Interviewer: The target is the FKBP-type PPIase domain of FK506-binding protein 2 from Yarrowia lipolytica: GDTVSVHYTGKLEDGTVFDSSVERGQPIQFPLGTGRVIPGWDQGILGMCVGEKRKLTIPPHLAYGKQGAGRVIPPDSTLIFTTELVSID

The starting nanobody, numbered sequentially like the target, is: EVQLVESGGGLVQAGGSLRLSCAASGFTVRLYRMGWYRQAPGKQRVVVASISFLGNTDYPDSVKGRFTISRDNAKNTVYLQMNSLKPEDTAVYYCAKVDIVYRPLAHWGQGTQVTVSS

Co-folded model of the target and the binder:
Amino acid sequence: GDTVSVHYTGKLEDGTVFDSSVERGQPIQFPLGTGRVIPGWDQGILGMCVGEKRKLTIPPHLAYGKQGAGRVIPPDSTLIFTTELVSID
Amino acid sequence: EVQLVESGGGLVQAGGSLRLSCAASGFTVRLYRMGWYRQAPGKQRVVVASISFLGNTDYPDSVKGRFTISRDNAKNTVYLQMNSLKPEDTAVYYCAKVDIVYRPLAHWGQGTQVTVSS
């Protein structure tokens, strides 16, 4: 339930970058493990130390599944995130 | 707190134009993917325009060439210019802050009604 601040860059398997907090210079903040983010993030960030960087390869069932996300994430997409835990509040 | 307030909707004859505005507060529009979505009665909400944090725009074929998303970073405001409107464009239009990792996917405004008469 701790609130964490995370920098990330997200991309599709083909290398297309769909989002990045690093580019905007502001990490995102959310309470970890509460369903405020896609399940692959809640699971993949658990146990990180402040300053740790982690690559998350998230299968569709832990992200947006067969529906995808608008015109940004195609159906059945595996998402690749590079993450850095900036702080725990 | 994130707030999005849409305005500019109304009744317009086919072939006409409208410009929608989305005033944002609680975040900096320039730093996020922003979108316009629409929902016709009995239909699902669908994207009609998107602008990435890098400024890249995307449109479905049904509106490409007629709709233009833009932003004014100084006013923290997003616009949708809609030209050559058709009755099929009739819907409630929603501004969205799109956060791919968050659940829910987007933070929505209250919507503004656009009605295109034939």

Designer: All structures and binding changes here are computed, and none is confirmed by measurement.

Interviewer: Does Val101Lys make this a better or a worse binder?

Designer: A far worse one, by prediction. Val101, in the binder's CDR3 loop, sits against target Trp41 and Phe81 and shares a backbone hydrogen bond with Ile38. The lysine variant cannot be placed reliably on the target. Presumably this aromatic pocket does not accommodate a long, charged side chain.

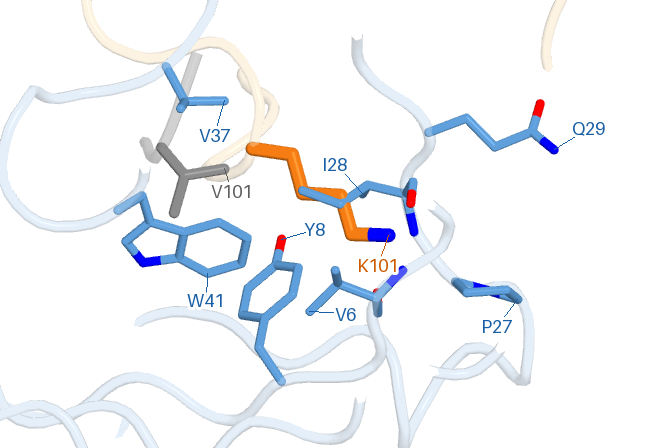
Val101Lys is overlaid on the earlier pose near target Tyr8, Ile28 and Trp41, with the old side chain gray, the new one orange and target residues blue. Dashes in these pictures mark polar contacts in a single prediction; the text follows the consensus of the predictions, so the two can differ.

Interviewer: Does Leu54Arg favor binding or disfavor it?

Designer: The prediction favors it. Leu54, in CDR2, has no consistent partner, whereas arginine lies against target Val17 and forms a salt bridge with Glu23. Its long stem and positive tip seem suited to a hydrophobic residue beside an acid. This variant becomes the reference, the design that new mutations build on and are compared with.

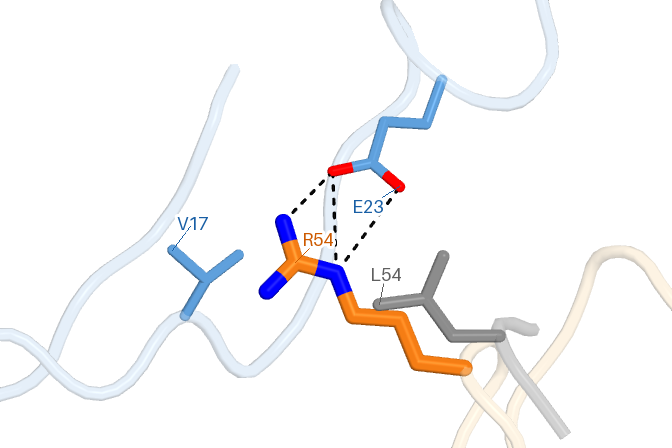
Leu54Arg is shown with target Val17 and Glu23.

Interviewer: For Asp58Glu, which way does binding move, if at all?

Designer: Predicted binding goes down. Asp58, in CDR2, forms a salt bridge with target Arg71. Glutamate only grazes that arginine, and binder Tyr59 loses its backbone hydrogen bond to it. The charge is unchanged, so the extra methylene probably spoils the geometry.

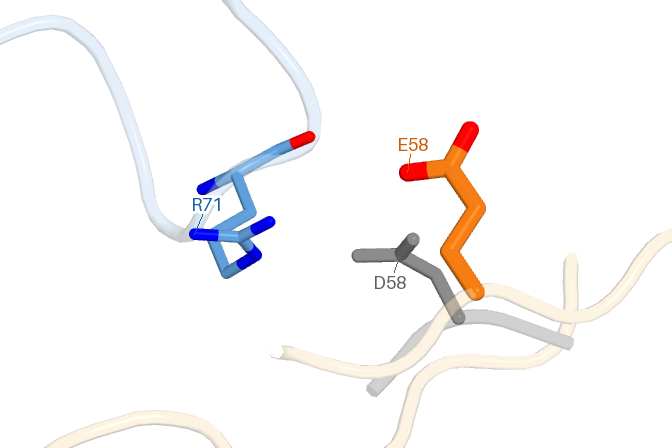
Asp58Glu is shown with target Arg71.

Interviewer: Is it true that Arg54Ser/Asp99Asn is predicted to bind more poorly than the reference?

Designer: Yes, according to the prediction. Serine gives up target Val17 and Glu23. In CDR3, position 99 trades a marginal contact with target Tyr64 for others around Asp19. Binder Val101 gains target Ile28, but binder Phe53 leaves target Ser20, and binder Tyr102 loses its backbone hydrogen bond to Tyr64. This pair alone cannot show which mutation is responsible.

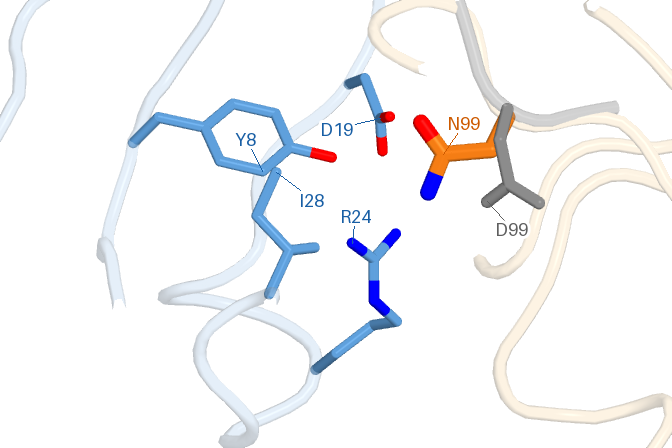
Asp99Asn is shown with target Tyr8, Asp19, Arg24 and Ile28.

Interviewer: Is Tyr32Ala predicted to bind less well than the reference?

Designer: Yes, weaker binding is predicted. Tyr32, in CDR1, rests against target Arg24, while alanine makes no lasting contact. An aromatic ring offers arginine a broad surface, which a methyl group apparently cannot replace.

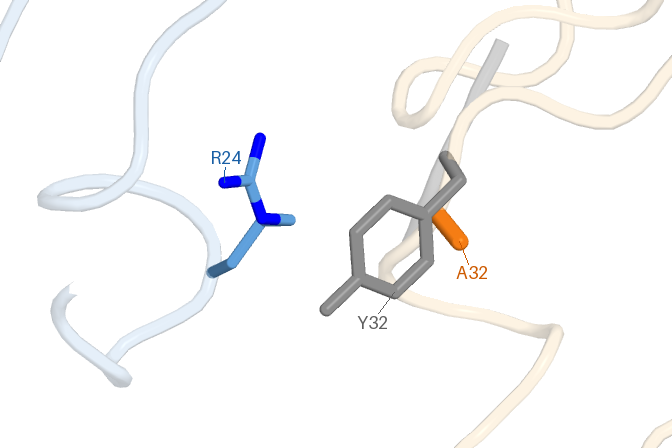
Tyr32Ala is shown with target Arg24.

Interviewer: Is Arg54Tyr an improvement over the reference?

Designer: No, it is a predicted step backward. Tyrosine still touches target Val17 and lies against Glu23, but a hydrogen bond replaces the salt bridge. That suggests the positive charge matters beyond simply filling the space.

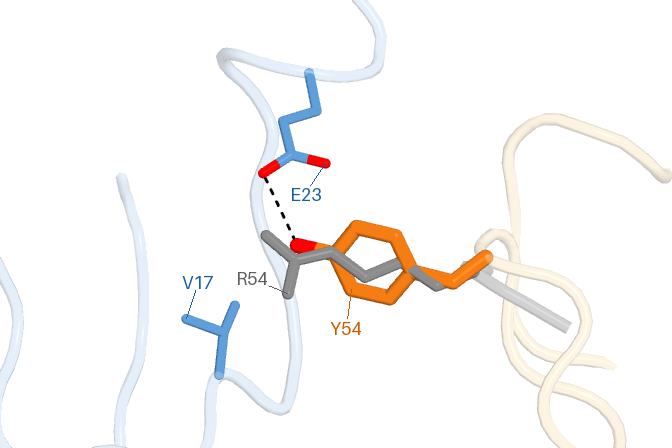
Arg54Tyr is shown with target Val17 and Glu23.

Interviewer: Does Arg33Phe give a better or a worse binder?

Designer: A worse one, as modelled. Arg33, in CDR1, contacts target Val72 and hydrogen-bonds to the backbone of Phe18. Phenylalanine keeps the Val72 contact but its ring cannot donate that bond, a likely reason for the decline. Binder Tyr102 also loses its bond to target Tyr64, although binder Val101 picks up target Ile28.

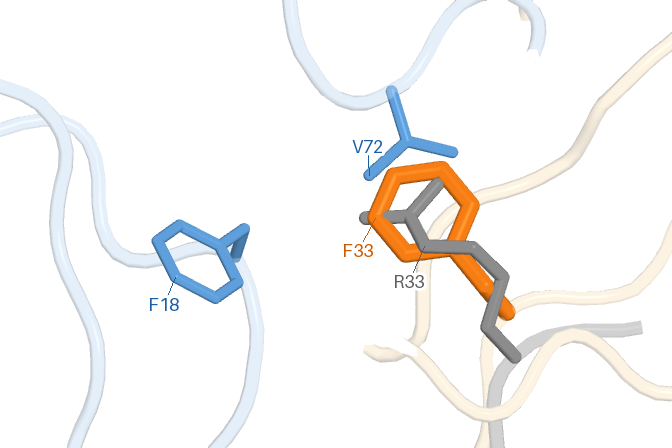
Arg33Phe is shown with target Phe18 and Val72.

Interviewer: Does Leu31Gln/Tyr32Glu help binding or hinder it?

Designer: It is predicted to hinder it. Gln31 stays against target Arg24, as leucine does, but Glu32 finds no stable partner, even though its charge complements arginine. Binder Tyr102's bond to target Tyr64 also goes. Losing the ring at 32 is a plausible cause, given Tyr32Ala, but neither mutation is isolated here.

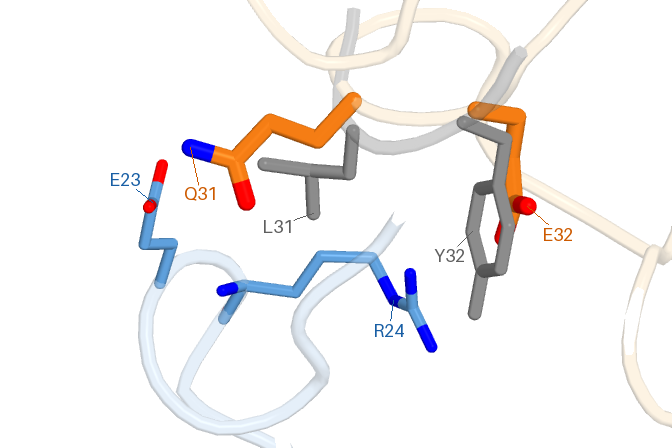
Leu31Gln/Tyr32Glu is shown with target Glu23 and Arg24.

Interviewer: What is the direction of any change with Ile100Arg?

Designer: Sharply downward, in the prediction. Ile100, in CDR3, nestles among target Phe18, Val72 and Ile73, and its backbone hydrogen-bonds to Tyr64. The arginine variant yields no trustworthy bound arrangement. I infer that burying a bulky, charged group in this hydrophobic patch is too costly.

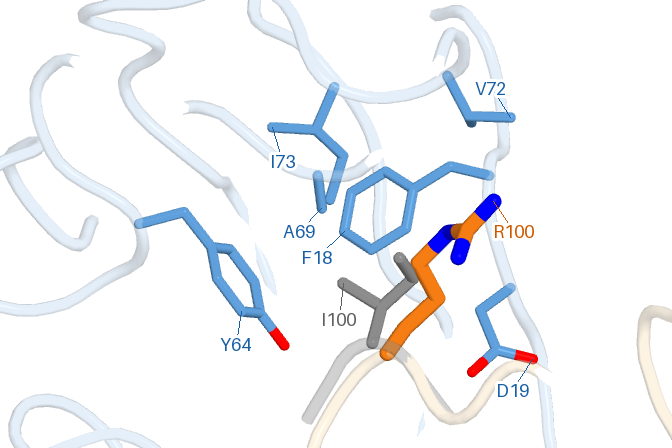
Ile100Arg is shown with target Phe18, Tyr64, Val72 and Ile73.

Interviewer: Would a colleague be justified in thinking Asp58Glu/Ile100Met is predicted to bind more poorly than the reference?

Designer: Yes, predicted binding is far poorer. Glu58 again loses the salt bridge to target Arg71. Met100 keeps the hydrophobic partners and adds target Asp19, but binder positions 100 and 102 both lose their backbone bonds to target Tyr64. Asp58Glu alone does less damage, so flexible methionine may be a poor substitute for branched isoleucine, at least in this combination.

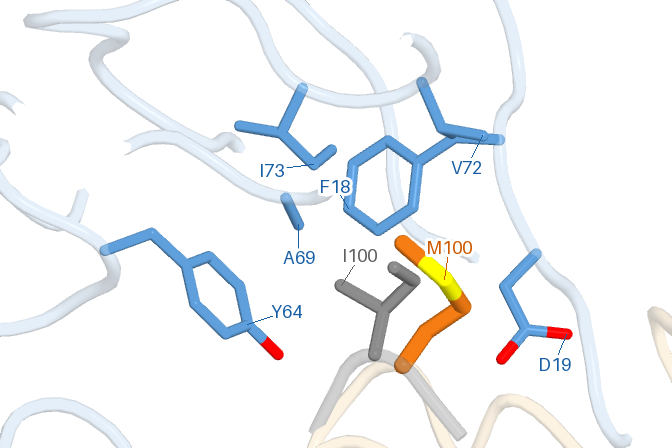
Ile100Met is shown with target Phe18, Asp19, Tyr64, Val72 and Ile73.

Interviewer: Is weaker binding predicted for Arg54Ser alone?

Designer: Yes, modelled binding is weaker. The contact with target Val17 and the salt bridge to Glu23 disappear, as do binder Phe53's contact with target Ser20 and binder Tyr102's bond to target Tyr64. Short, neutral serine could therefore account for the Arg54Ser/Asp99Asn result, leaving the effect of Asp99Asn unresolved.

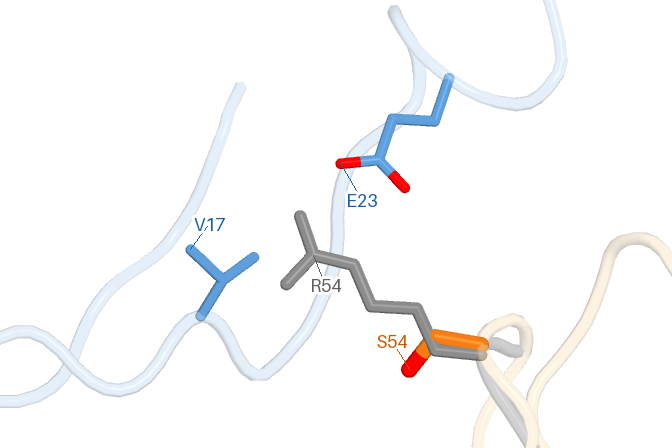
Arg54Ser is shown with target Val17 and Glu23.

Interviewer: Does Arg33Asn/Tyr102Phe improve on the reference?

Designer: Yes, the predicted improvement is large, and this becomes the reference. Asn33 keeps both the hydrogen bond to target Phe18's backbone and the Val72 contact, using a smaller, neutral side chain. Phe102 gives up hydrogen bonds to target Gln29 and Tyr64 but lies against Ile28 as well as Val37. Binder Ser50 gains a hydrogen bond to target Arg71's backbone. A compact donor at 33 and a more hydrophobic ring at 102 may let the surfaces fit better, but neither can take the credit alone.

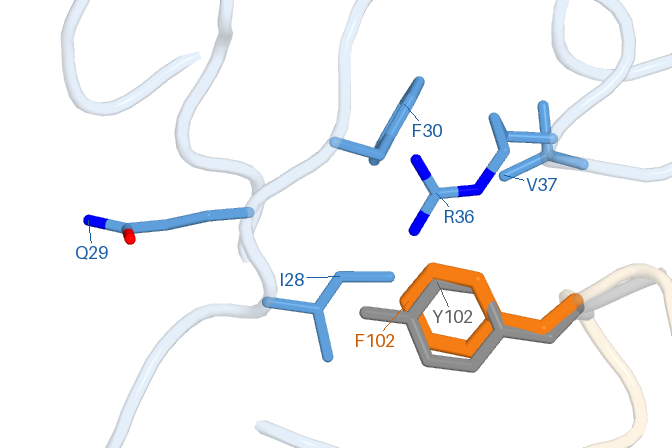
Tyr102Phe is shown with target Ile28, Gln29 and Val37.

Interviewer: Is the binder better or worse with Leu31Tyr/Phe53Leu?

Designer: Neither; predicted binding stays comparable, so the reference stands. Tyr31 reaches target Glu23 in addition to Arg24. The smaller Leu53 keeps target Val17, Phe18 and Asp19 but loses Ser20 and Glu23. Gain and loss may cancel, or both may matter little.

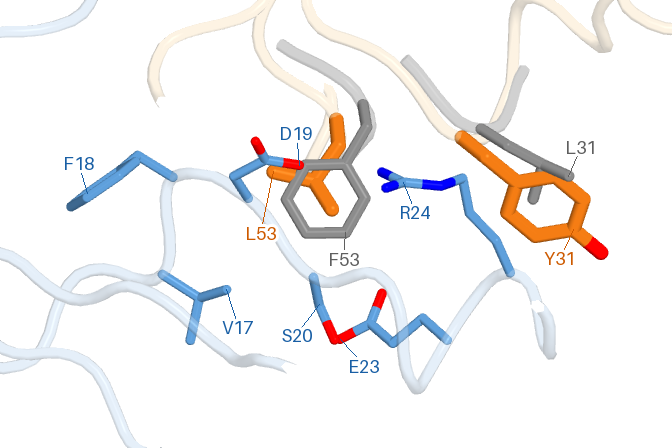
Leu31Tyr/Phe53Leu is shown with target Val17 through Ser20, Glu23 and Arg24.

Interviewer: Does Asn56Ser/Pro104Asp favor binding or disfavor it?

Designer: Neither, the prediction suggests, and the pair is not kept. Neither position engages the target consistently, before or after, which probably explains the tolerance. Elsewhere, binder Phe102 gains a backbone bond to target Tyr64, while binder Val101 loses contact with target Tyr8.

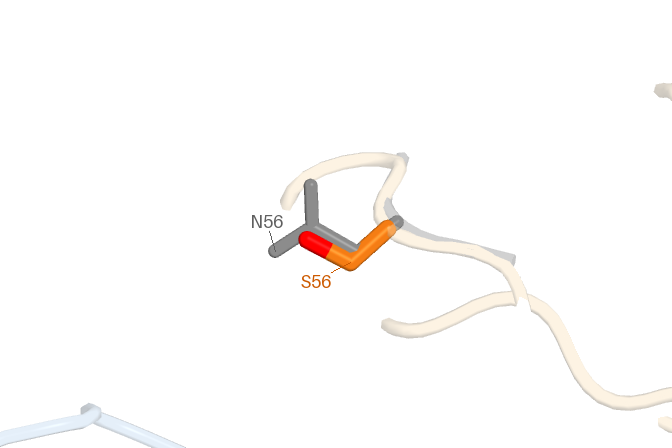
Asn56Ser is shown, with no target residue near enough to draw.

Interviewer: Which way, if any, does Leu105Phe move binding?

Designer: Upward: predicted binding improves, making this the reference. Leu105, in CDR3, contacts target Tyr64 and Ala69, and phenylalanine extends that to Gly70. Binder Ile100 now rests against Tyr64 too, binder Phe102 gains the backbone bond to it, and binder Val101 reaches target Ile28. The broader ring may help seat the whole loop.

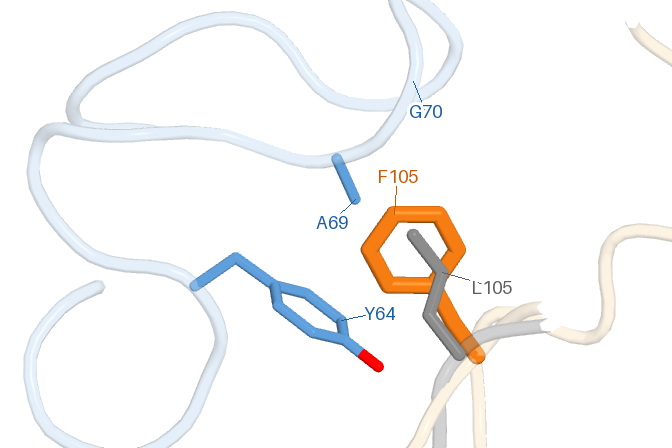
Leu105Phe is shown with target Tyr64, Ala69 and Gly70.

Interviewer: Would Phe102Glu be predicted to bind less well than the reference?

Designer: Yes, computed binding is weaker. Glutamate retains the contact with target Ile28 and the backbone bond to Tyr64, but loses Val37. These aliphatic neighbors probably suit a nonpolar ring better than a carboxylate, which prefers water.

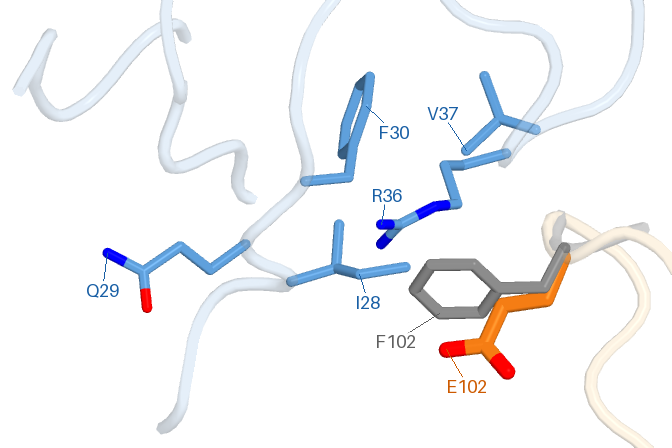
Phe102Glu is shown with target Ile28, Arg36 and Val37.

Interviewer: Which design is best overall?

Designer: Arg33Asn/Leu54Arg/Tyr102Phe/Leu105Phe, which has a confidently modelled interface and is predicted to bind far better than the start: EVQLVESGGGLVQAGGSLRLSCAASGFTVRLYNMGWYRQAPGKQRVVVASISFRGNTDYPDSVKGRFTISRDNAKNTVYLQMNSLKPEDTAVYYCAKVDIVFRPFAHWGQGTQVTVSS

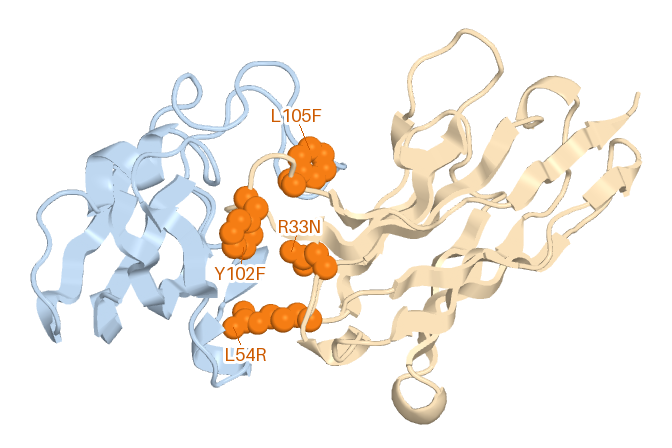
The final complex shows the target in pale blue and the binder in pale orange, with side chains that differ from the start as orange spheres.

Interviewer: What does this target want from a binder?

Designer: The predictions favor a hydrophobic CDR3: Ile100 against target Phe18, Val72 and Ile73; Val101 against target Trp41 and Phe81; Phe102 on target Ile28 and Val37; and Phe105 over target Tyr64, Ala69 and Gly70. The loop's backbone adds hydrogen bonds to target Arg36, Ile38 and Tyr64.

Around that core, they favor a long, positive side chain at 54 for target Glu23, aspartate at 58 for target Arg71, an aromatic ring at 32 for target Arg24, and a hydrogen-bond donor at 33 for target Phe18's backbone. Binder positions 31, 53, 56 and 104 look more tolerant, though that evidence comes only from paired mutations.

They argue against putting charge at binder positions 100 to 102, lengthening the acid at 58, or removing the charge at 54, the ring at 32 or the donor at 33.